The target is a thioesterase domain-containing protein from Pseudomonadota, and the binder is a helical minibinder of 78 residues.

Target sequence: MTGEGIIEGETGAQRLMGYVLDVGQGDGRARCHLTVGPGHTNRHGMLHGGIVATLLDNAMGATGSLSRDPGGRHPFLTISLNTQYLGPAREGEALMAVGRITGGGRKIMFIEGELRATADNRLVATATGVFKPLPQPKTEGAA

Starting binder: SEEASRMTPDEEAEFREVLGNPQFKALQARVFGVESLDDYSPEQLRVLFAAFFRALDNGANNEAQVQAVMRPVVAAVQ

The predicted pose of the binder on its target:
Amino acid sequence: MTGEGIIEGETGAQRLMGYVLDVGQGDGRARCHLTVGPGHTNRHGMLHGGIVATLLDNAMGATGSLSRDPGGRHPFLTISLNTQYLGPAREGEALMAVGRITGGGRKIMFIEGELRATADNRLVATATGVFKPLPQPKTEGAA
Amino acid sequence: SEEASRMTPDEEAEFREVLGNPQFKALQARVFGVESLDDYSPEQLRVLFAAFFRALDNGANNEAQVQAVMRPVVAAVQ
Repeated sequence: MTGEGIIEGETGAQRLMGYVLDVGQGDGRARCHLTVGPGHTNRHGMLHGGIVATLLDNAMGATGSLSRDPGGRHPFLTISLNTQYLGPAREGEALMAVGRITGGGRKIMFIEGELRATADNRLVATATGVFKPLPQPKTEGAA
Repeated sequence: SEEASRMTPDEEAEFREVLGNPQFKALQARVFGVESLDDYSPEQLRVLFAAFFRALDNGANNEAQVQAVMRPVVAAVQ
């Protein structure tokens, strides 16, 4: 992996959960990766639904950000998130959430997400959401 | 005021895009604090969406803040 467009270890929550954002694929869609570990599962080895939502929210919000900033750094707030749980995920599985903008404009964006197991492309969950772009601070040098 | 309820051409386009997105229909209703948008006339929907865009302009950043702004508007169009 080149590391270009990869965001990991930036926050305490990201370090604790171990998910990795990829905003570098060049297709306007962000991806959020997690390999399910013991810290993500219940007693039966099944992924907690809250972590499913976290992966989807990150991929979807970063997808919105990419529409405004090629580095995926434009801040977005989640106004509403609706998650559909379609199947379990177990310890050891590598998962990837991917976002797709489905509508909106300058003030509001509708963004979908899909979470899949990467080994067999199995659909674990979907989400729909309403996101609000926030003002971005001017001139941080690079942009 | 009357201009507060008016939509710009860009907002008109965004309104049509948002209204025409069936995947978000139930989510839109929840953001406005109603059970469904199906019973609203085109004129009522324009009033609701104009107020929604003004709420966003004025700093509403989550469902609760949007719904608080929208509640009296919803009541007024019924």

The site spans several target strands, which carry hydrophobic residues such as Ile79, Phe110 and Val130 among the polar Ser80, Asn82, Thr102, Thr128 and Lys132. Beside them runs a target loop made of Gly104, Gly105, the positively charged Arg106 and Lys107, and Ile108.

All structures here come from models, and all effects on binding are predicted from those modelled interfaces, so neither is measured. Each round compares a variant with the reference, the best design up to that point.

## Round 1: F53M

Phe53, in the binder's third helix, rests against target Lys107. Replacing it with methionine is predicted to destabilize the complex, so phenylalanine stays. The variant cannot be placed reliably on the target, which leaves its contacts unknown. A rigid ring may support the lysine's hydrocarbon stem better than a flexible chain does.

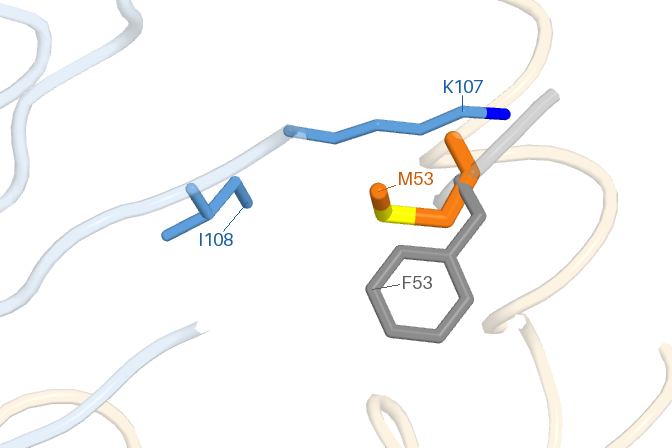
F53M near target Lys107 and Ile108, with the old side chain in gray, the new one in orange and target residues in blue. Only one of the repeated predictions is pictured each time, with dashes for its possible hydrogen bonds; the text goes by what most predictions agree on, which may be fewer bonds.

## Round 2: E14W

Glu14, in the binder's first helix, lies against target Gly104 and Gly105 and hydrogen-bonds to the loop backbone from Gly105 to Ile108. The calculation disfavors tryptophan here, and the reference is unchanged. No dependable binding geometry emerges, possibly because the indole is too bulky to sit so near the loop.

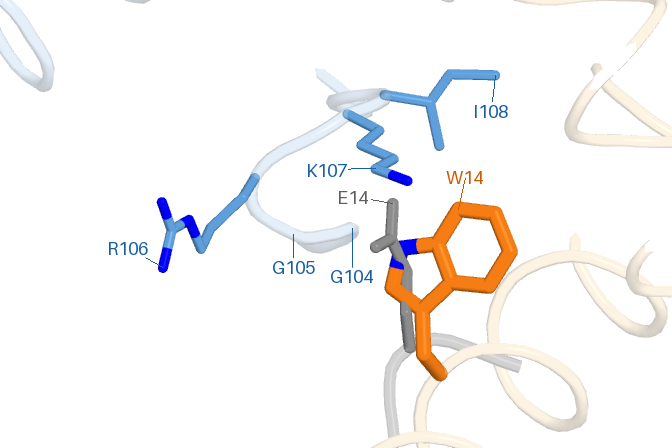
E14W beside the target loop from Gly104 to Ile108.

## Round 3: G59S

Gly59, in the loop after the binder's third helix, only grazes target Lys132. Serine is predicted to be tolerated, with no clear gain, and is not carried forward.

Ser59 meets target Pro135, and the binder shifts. Its Gln23 gains contacts with target Phe110 and Gly129 and its Leu27 with Ile79, while its Phe24 leaves Ile111, Thr128 and Gly129. These gains and losses may roughly cancel.

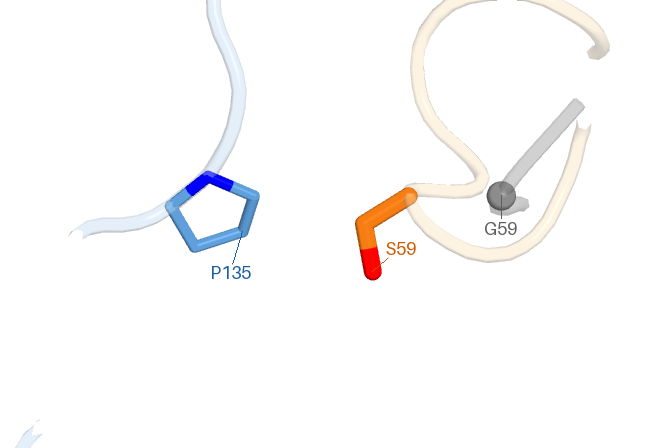
G59S near target Pro135, with the old binder laid onto the new pose.

## Round 4: E14M

Methionine replaces binder Glu14, the residue that hydrogen-bonds to the backbone of the target loop. This substitution is predicted to stabilize the complex greatly, and the variant becomes the reference.

Met14 gives up those bonds and packs against target Ile108 and Phe110. Binder Glu17 gains a hydrogen bond to the target's Gly104 backbone, and contacts along the second helix rearrange. Burying a carboxylate means stripping away its water, a cost that hydrogen bonds do not always repay. Methionine probably avoids that cost while fitting where tryptophan does not.

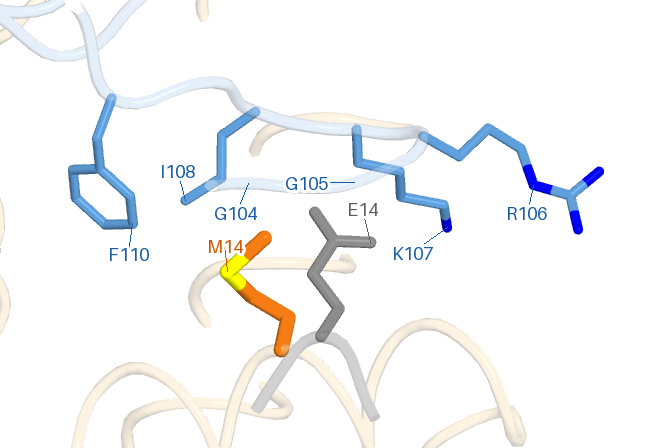
E14M with target Gly104 to Ile108 and Phe110.

## Round 5: F24K

In the binder's second helix, Phe24 now contacts target Thr102, Gly103 and Phe110. The calculation is about indifferent to lysine, so the reference keeps phenylalanine. Lys24 still lies against Thr102 and Phe110 and adds a hydrogen bond to the Thr102 backbone, which may compensate for the lost ring.

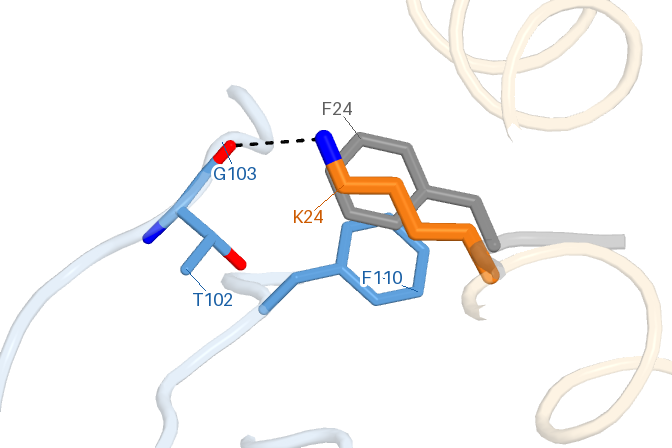
F24K beside target Thr102, Gly103 and Phe110.

## Round 6: D10Y

Asp10, in the binder's first helix, sits against target Arg106. Tyrosine is predicted to be severely damaging and is not kept. The model gives no trustworthy arrangement to inspect, but a small acid plausibly suits the neighboring arginine better than a large neutral ring.

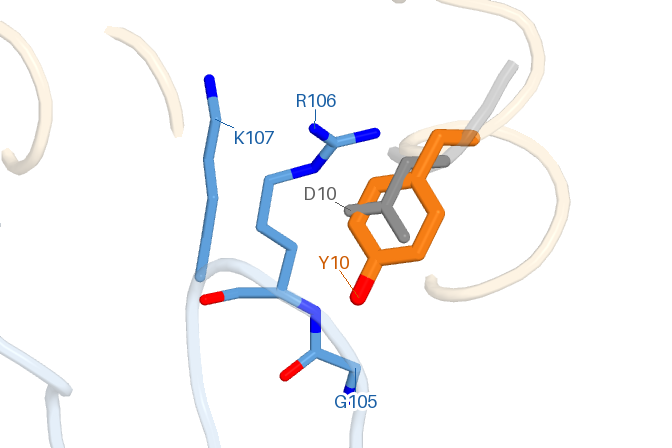
D10Y near target Gly105, Arg106 and Lys107, with the variant laid onto the earlier design's pose.

## Round 7: F52T

From the binder's third helix, Phe52 packs against target Ile108. Threonine is strongly disfavored by the calculation, and Phe52 remains. The variant's placement is uncertain. A short, partly polar side chain probably cannot cover the isoleucine, and its beta branch may also weaken the helix.

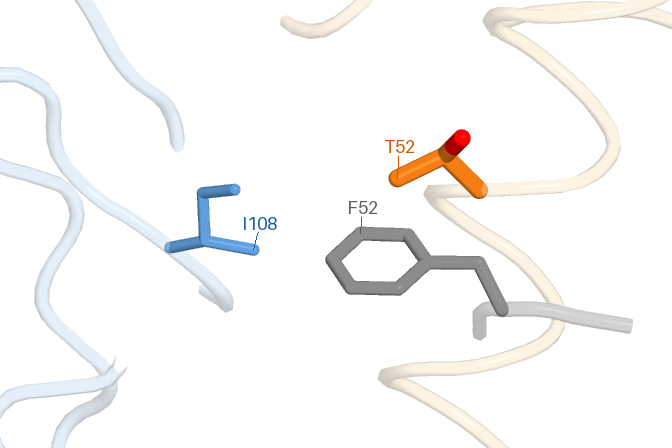
F52T next to target Ile108.

## Round 8: F24Y

This substitution adds a hydroxyl to binder Phe24, whose ring touches target Thr102, Gly103 and Phe110. It is predicted to destabilize the complex sharply, leaving the reference as it was.

Tyr24 keeps that packing and adds hydrogen bonds to Thr102 and Gly103, while binder Arg30 loses its hold on target Asn82. These contacts do not readily explain so large a penalty. Extra hydrogen bonds alone are an unreliable sign of a better interface.

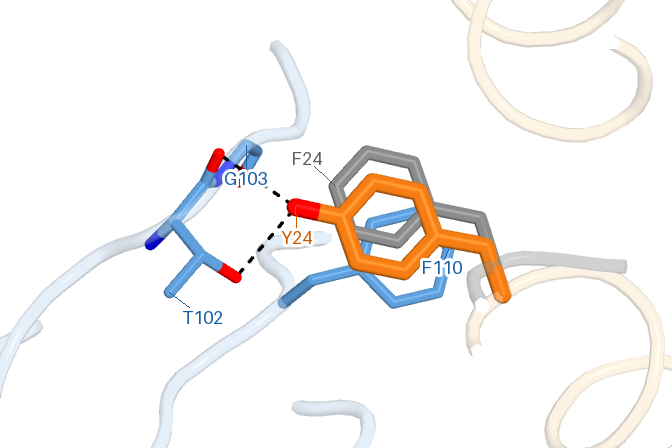
F24Y with target Thr102, Gly103 and Phe110.

## Round 9: M14L, F24K and R30Q

Three binder residues change together: Met14, which touches target Ile108 and Phe110; Phe24, which touches Thr102, Gly103 and Phe110; and Arg30, which hydrogen-bonds to Asn82 from the second helix. The combination is predicted to be advantageous, and all three substitutions enter the reference.

Leu14 fits against target Gly104, Gly105 and Ile108. Lys24 again bonds to the Thr102 backbone, and Gln30 bonds to both Ser80 and Asn82, a role suited to an amide that can donate and accept hydrogen bonds. F24K alone made little difference, but the benefit cannot be assigned to any one member of the group.

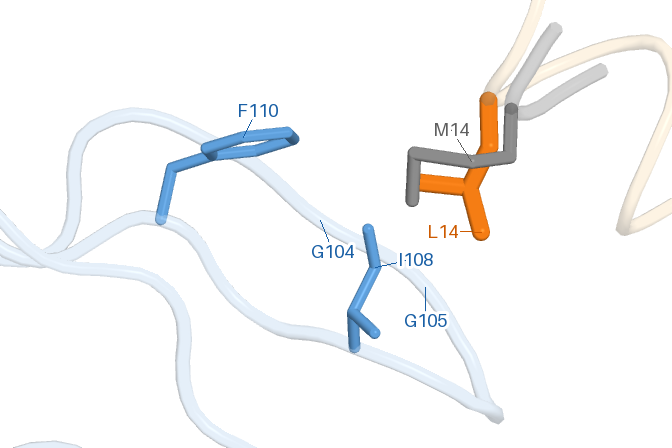
M14L among target Gly104, Gly105, Ile108 and Phe110.

## Round 10: T8D

Thr8, in the loop before the binder's first helix, has no lasting contact with the target. Aspartate is favored by the calculation and is carried forward. Asp8 forms a salt bridge with target Arg106, so the gain likely comes from a new charge pair at the edge of the interface.

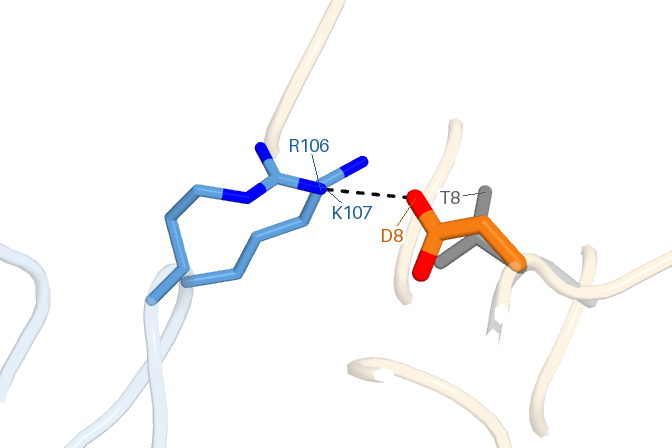
T8D near target Arg106 and Lys107.

## Round 11: K24L, V31M and A60L

Binder Lys24 bonds to target Thr102 and packs against it and Phe110. Binder Val31 contacts target Ile79 and Val130, and the backbone of binder Ala60, in a loop, bonds to target Lys132. Together, the three substitutions are predicted to be highly damaging, and none is retained.

Leu24 keeps only Phe110, Met31 has the same partners as valine, and Leu60 loses the bond to Lys132, scarcely reaching it. The missing hydrogen bonds are plausible causes, although the individual effects cannot be separated.

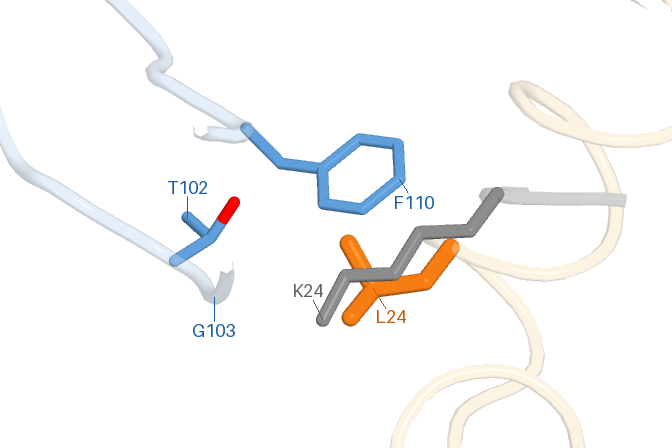
K24L beside target Thr102, Gly103 and Phe110.

## Round 12: K24V

Here binder Lys24, which spans target Thr102 and Phe110, changes alone. The calculation heavily disfavors valine, so lysine stays.

Val24 touches Phe110 but loses both the packing and the hydrogen bond at Thr102. Phenylalanine and lysine each reach that threonine, suggesting that length matters, though tyrosine shows that reaching it is not sufficient.

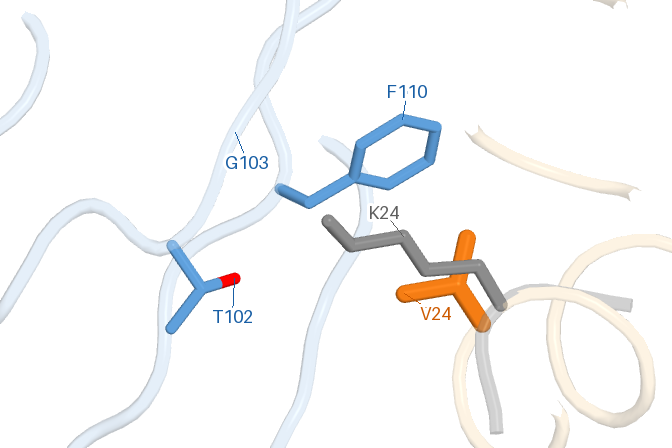
K24V with target Thr102, Gly103 and Phe110.

## Round 13: N21D

Asn21, in the loop between the binder's first two helices, makes no consistent target contact in the reference. Aspartate is predicted to be tolerated but offers no advantage and is not adopted. It also stays clear of the target, which probably explains why the added charge matters so little.

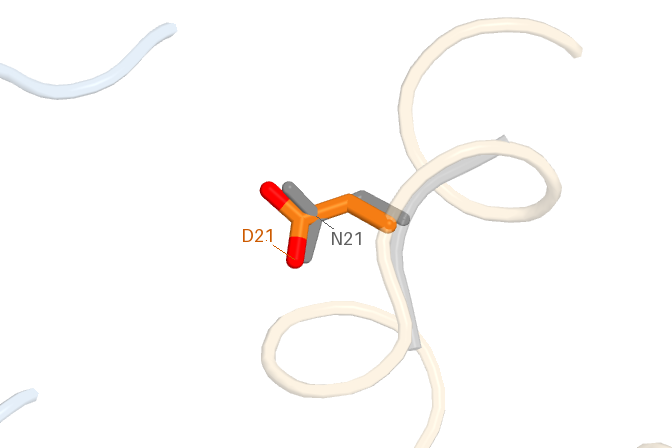
N21D, with no target residue close enough to be drawn.

## Round 14: N62Y

Asn62, just before the binder's fourth helix, brushes target Thr78 and Ile79. Tyrosine is predicted to destabilize the complex and is set aside. Its ring only skims those residues and target Leu77, while binder Glu63 gains packing against Ile79 and binder Leu27 loses Val130. The contacts offer no clear cause.

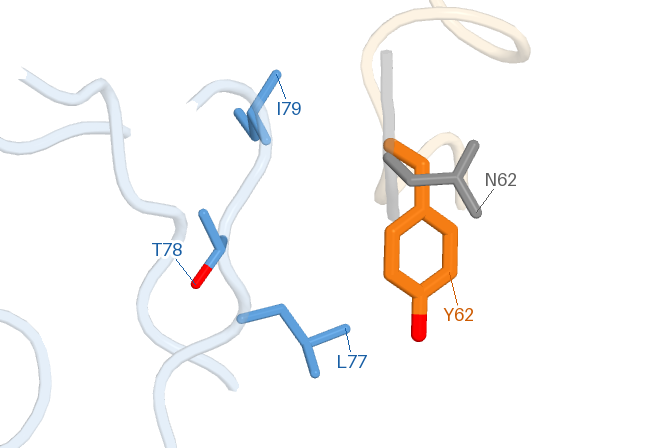
N62Y near target Leu77, Thr78 and Ile79.

## Round 15: E11Q

Glu11, in the binder's first helix, lies along target Lys107 and forms a salt bridge with it. Its neutral counterpart, glutamine, is disfavored by the calculation, and the reference stands. Gln11 preserves the packing but loses the salt bridge. Because the two side chains are so alike in shape, charge is the likely difference.

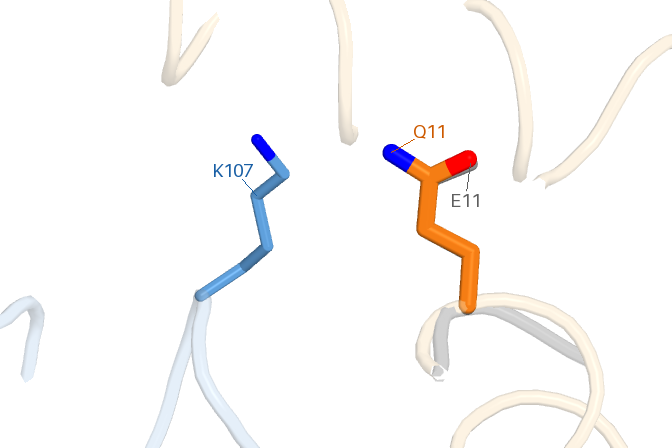
E11Q next to target Lys107.

## Round 16: L27W

Leu27, in the binder's second helix, rests on target Thr128 and Val130. Enlarging it to tryptophan is predicted to be damaging, so leucine is retained. Trp27 contacts Phe110 and hydrogen-bonds to Thr128 but no longer covers Val130. The broad ring may fit these strands less well than a compact aliphatic group.

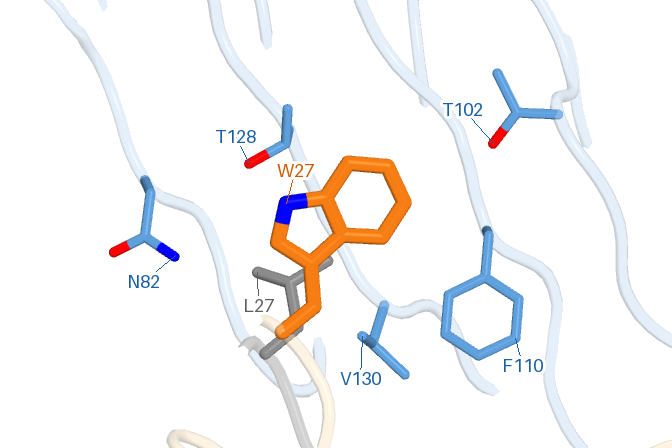
L27W among target Asn82, Thr102, Phe110, Thr128 and Val130.

## Round 17: D10E

Binder Asp10 now packs against target Arg106 and hydrogen-bonds to its backbone. The calculation disfavors glutamate, and aspartate stays. Glu10 loses the hydrogen bond and makes only glancing contact with the arginine. The charge is unchanged, so the extra methylene probably carries the carboxylate out of position.

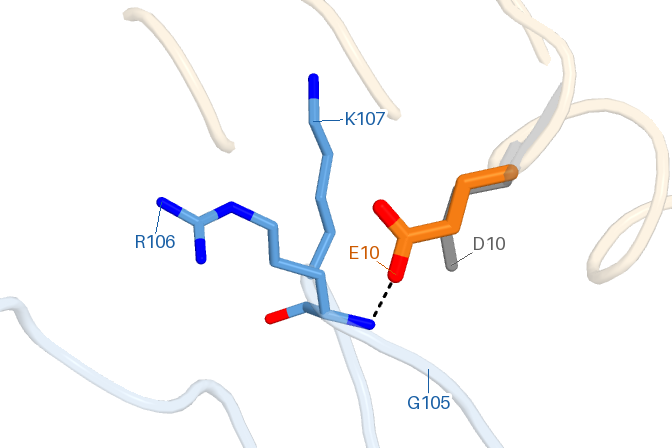
D10E beside target Gly105, Arg106 and Lys107.

## Round 18: Q28I

Gln28, in the binder's second helix, leans on target Phe110. Isoleucine is predicted to stabilize the complex, and this variant becomes the reference. Ile28 keeps the contact, and binder Leu27 now joins it against Phe110. A hydrocarbon side chain likely covers the aromatic ring more favorably than a polar amide does.

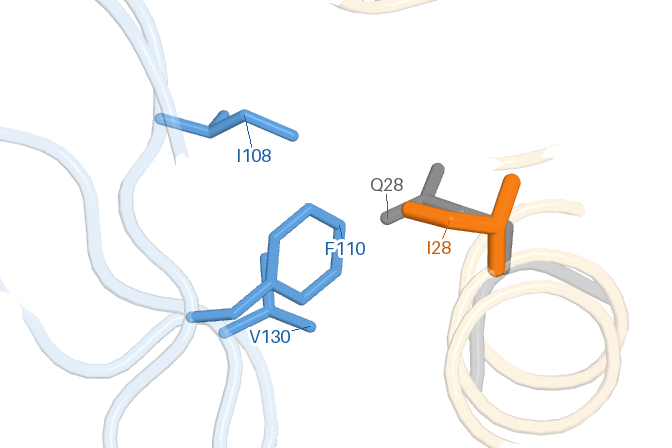
Q28I with target Ile108, Phe110 and Val130.

## Round 19: E11F

Phenylalanine replaces binder Glu11, a salt-bridge partner of target Lys107. The substitution is predicted to be very damaging and is not kept.

Phe11 finds no stable target contact, and binder Leu14 trades target Gly104 and Gly105 for Phe110. Glutamine lost the charge pair but kept the packing against Lys107; losing both may account for the larger penalty here.

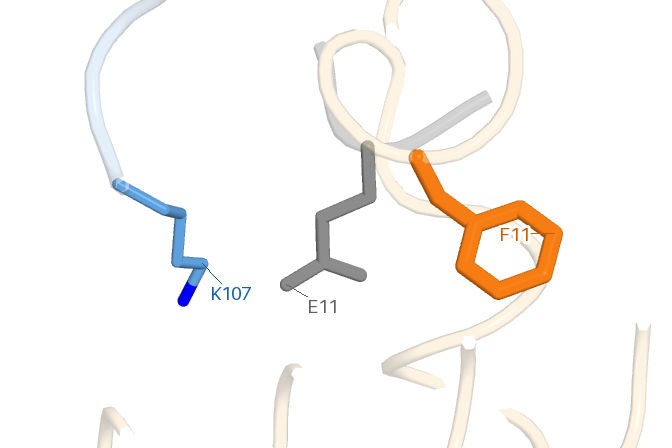
E11F near target Lys107.

## The resulting design

The best design overall is the reference established in round 18. It differs from the start by T8D, E14L, F24K, Q28I and R30Q. The calculation strongly favors it over the starting binder, and its interface is modelled with confidence.

Final binder: SEEASRMDPDEEALFREVLGNPQKKALIAQVFGVESLDDYSPEQLRVLFAAFFRALDNGANNEAQVQAVMRPVVAAVQ

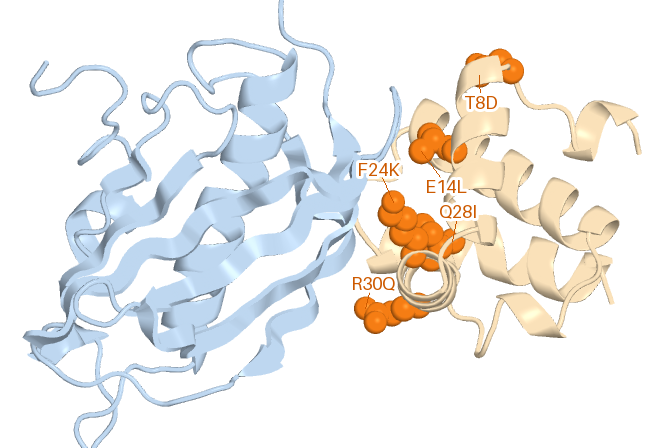
The whole final complex, with the target in pale blue, the binder in pale orange and the side chains that differ from the start as orange spheres.

## What this target wants from a binder

The predictions favor acidic side chains facing the target's basic loop. Binder Asp8 and Asp10 pair with target Arg106, and binder Glu11 and Asp57 with target Lys107. Length appears to matter along with charge, since position 10 prefers aspartate to glutamate.

Beside these charges, they favor hydrophobic side chains of fitting size: methionine or leucine at binder position 14 against target Ile108, Leu27 and Ile28 over target Phe110, and the rings of binder Phe52 and Phe53 against target Ile108 and Lys107. Binder position 24 does best with lysine or phenylalanine, either of which spans target Thr102 and Phe110. Hydrogen bonds complete the modelled interface, from binder Gln30 to target Ser80 and Asn82, from binder Leu56, Ala60 and Asn61 to target Lys132, and from binder Glu63 to target Ile79 and Ser80, though their separate contributions are untested.

The predictions argue against removing the binder's charge at position 10 or 11, placing tryptophan at 14 or 27, using tyrosine or valine at 24 or tyrosine at 62, and giving up the aromatic rings at 52 and 53.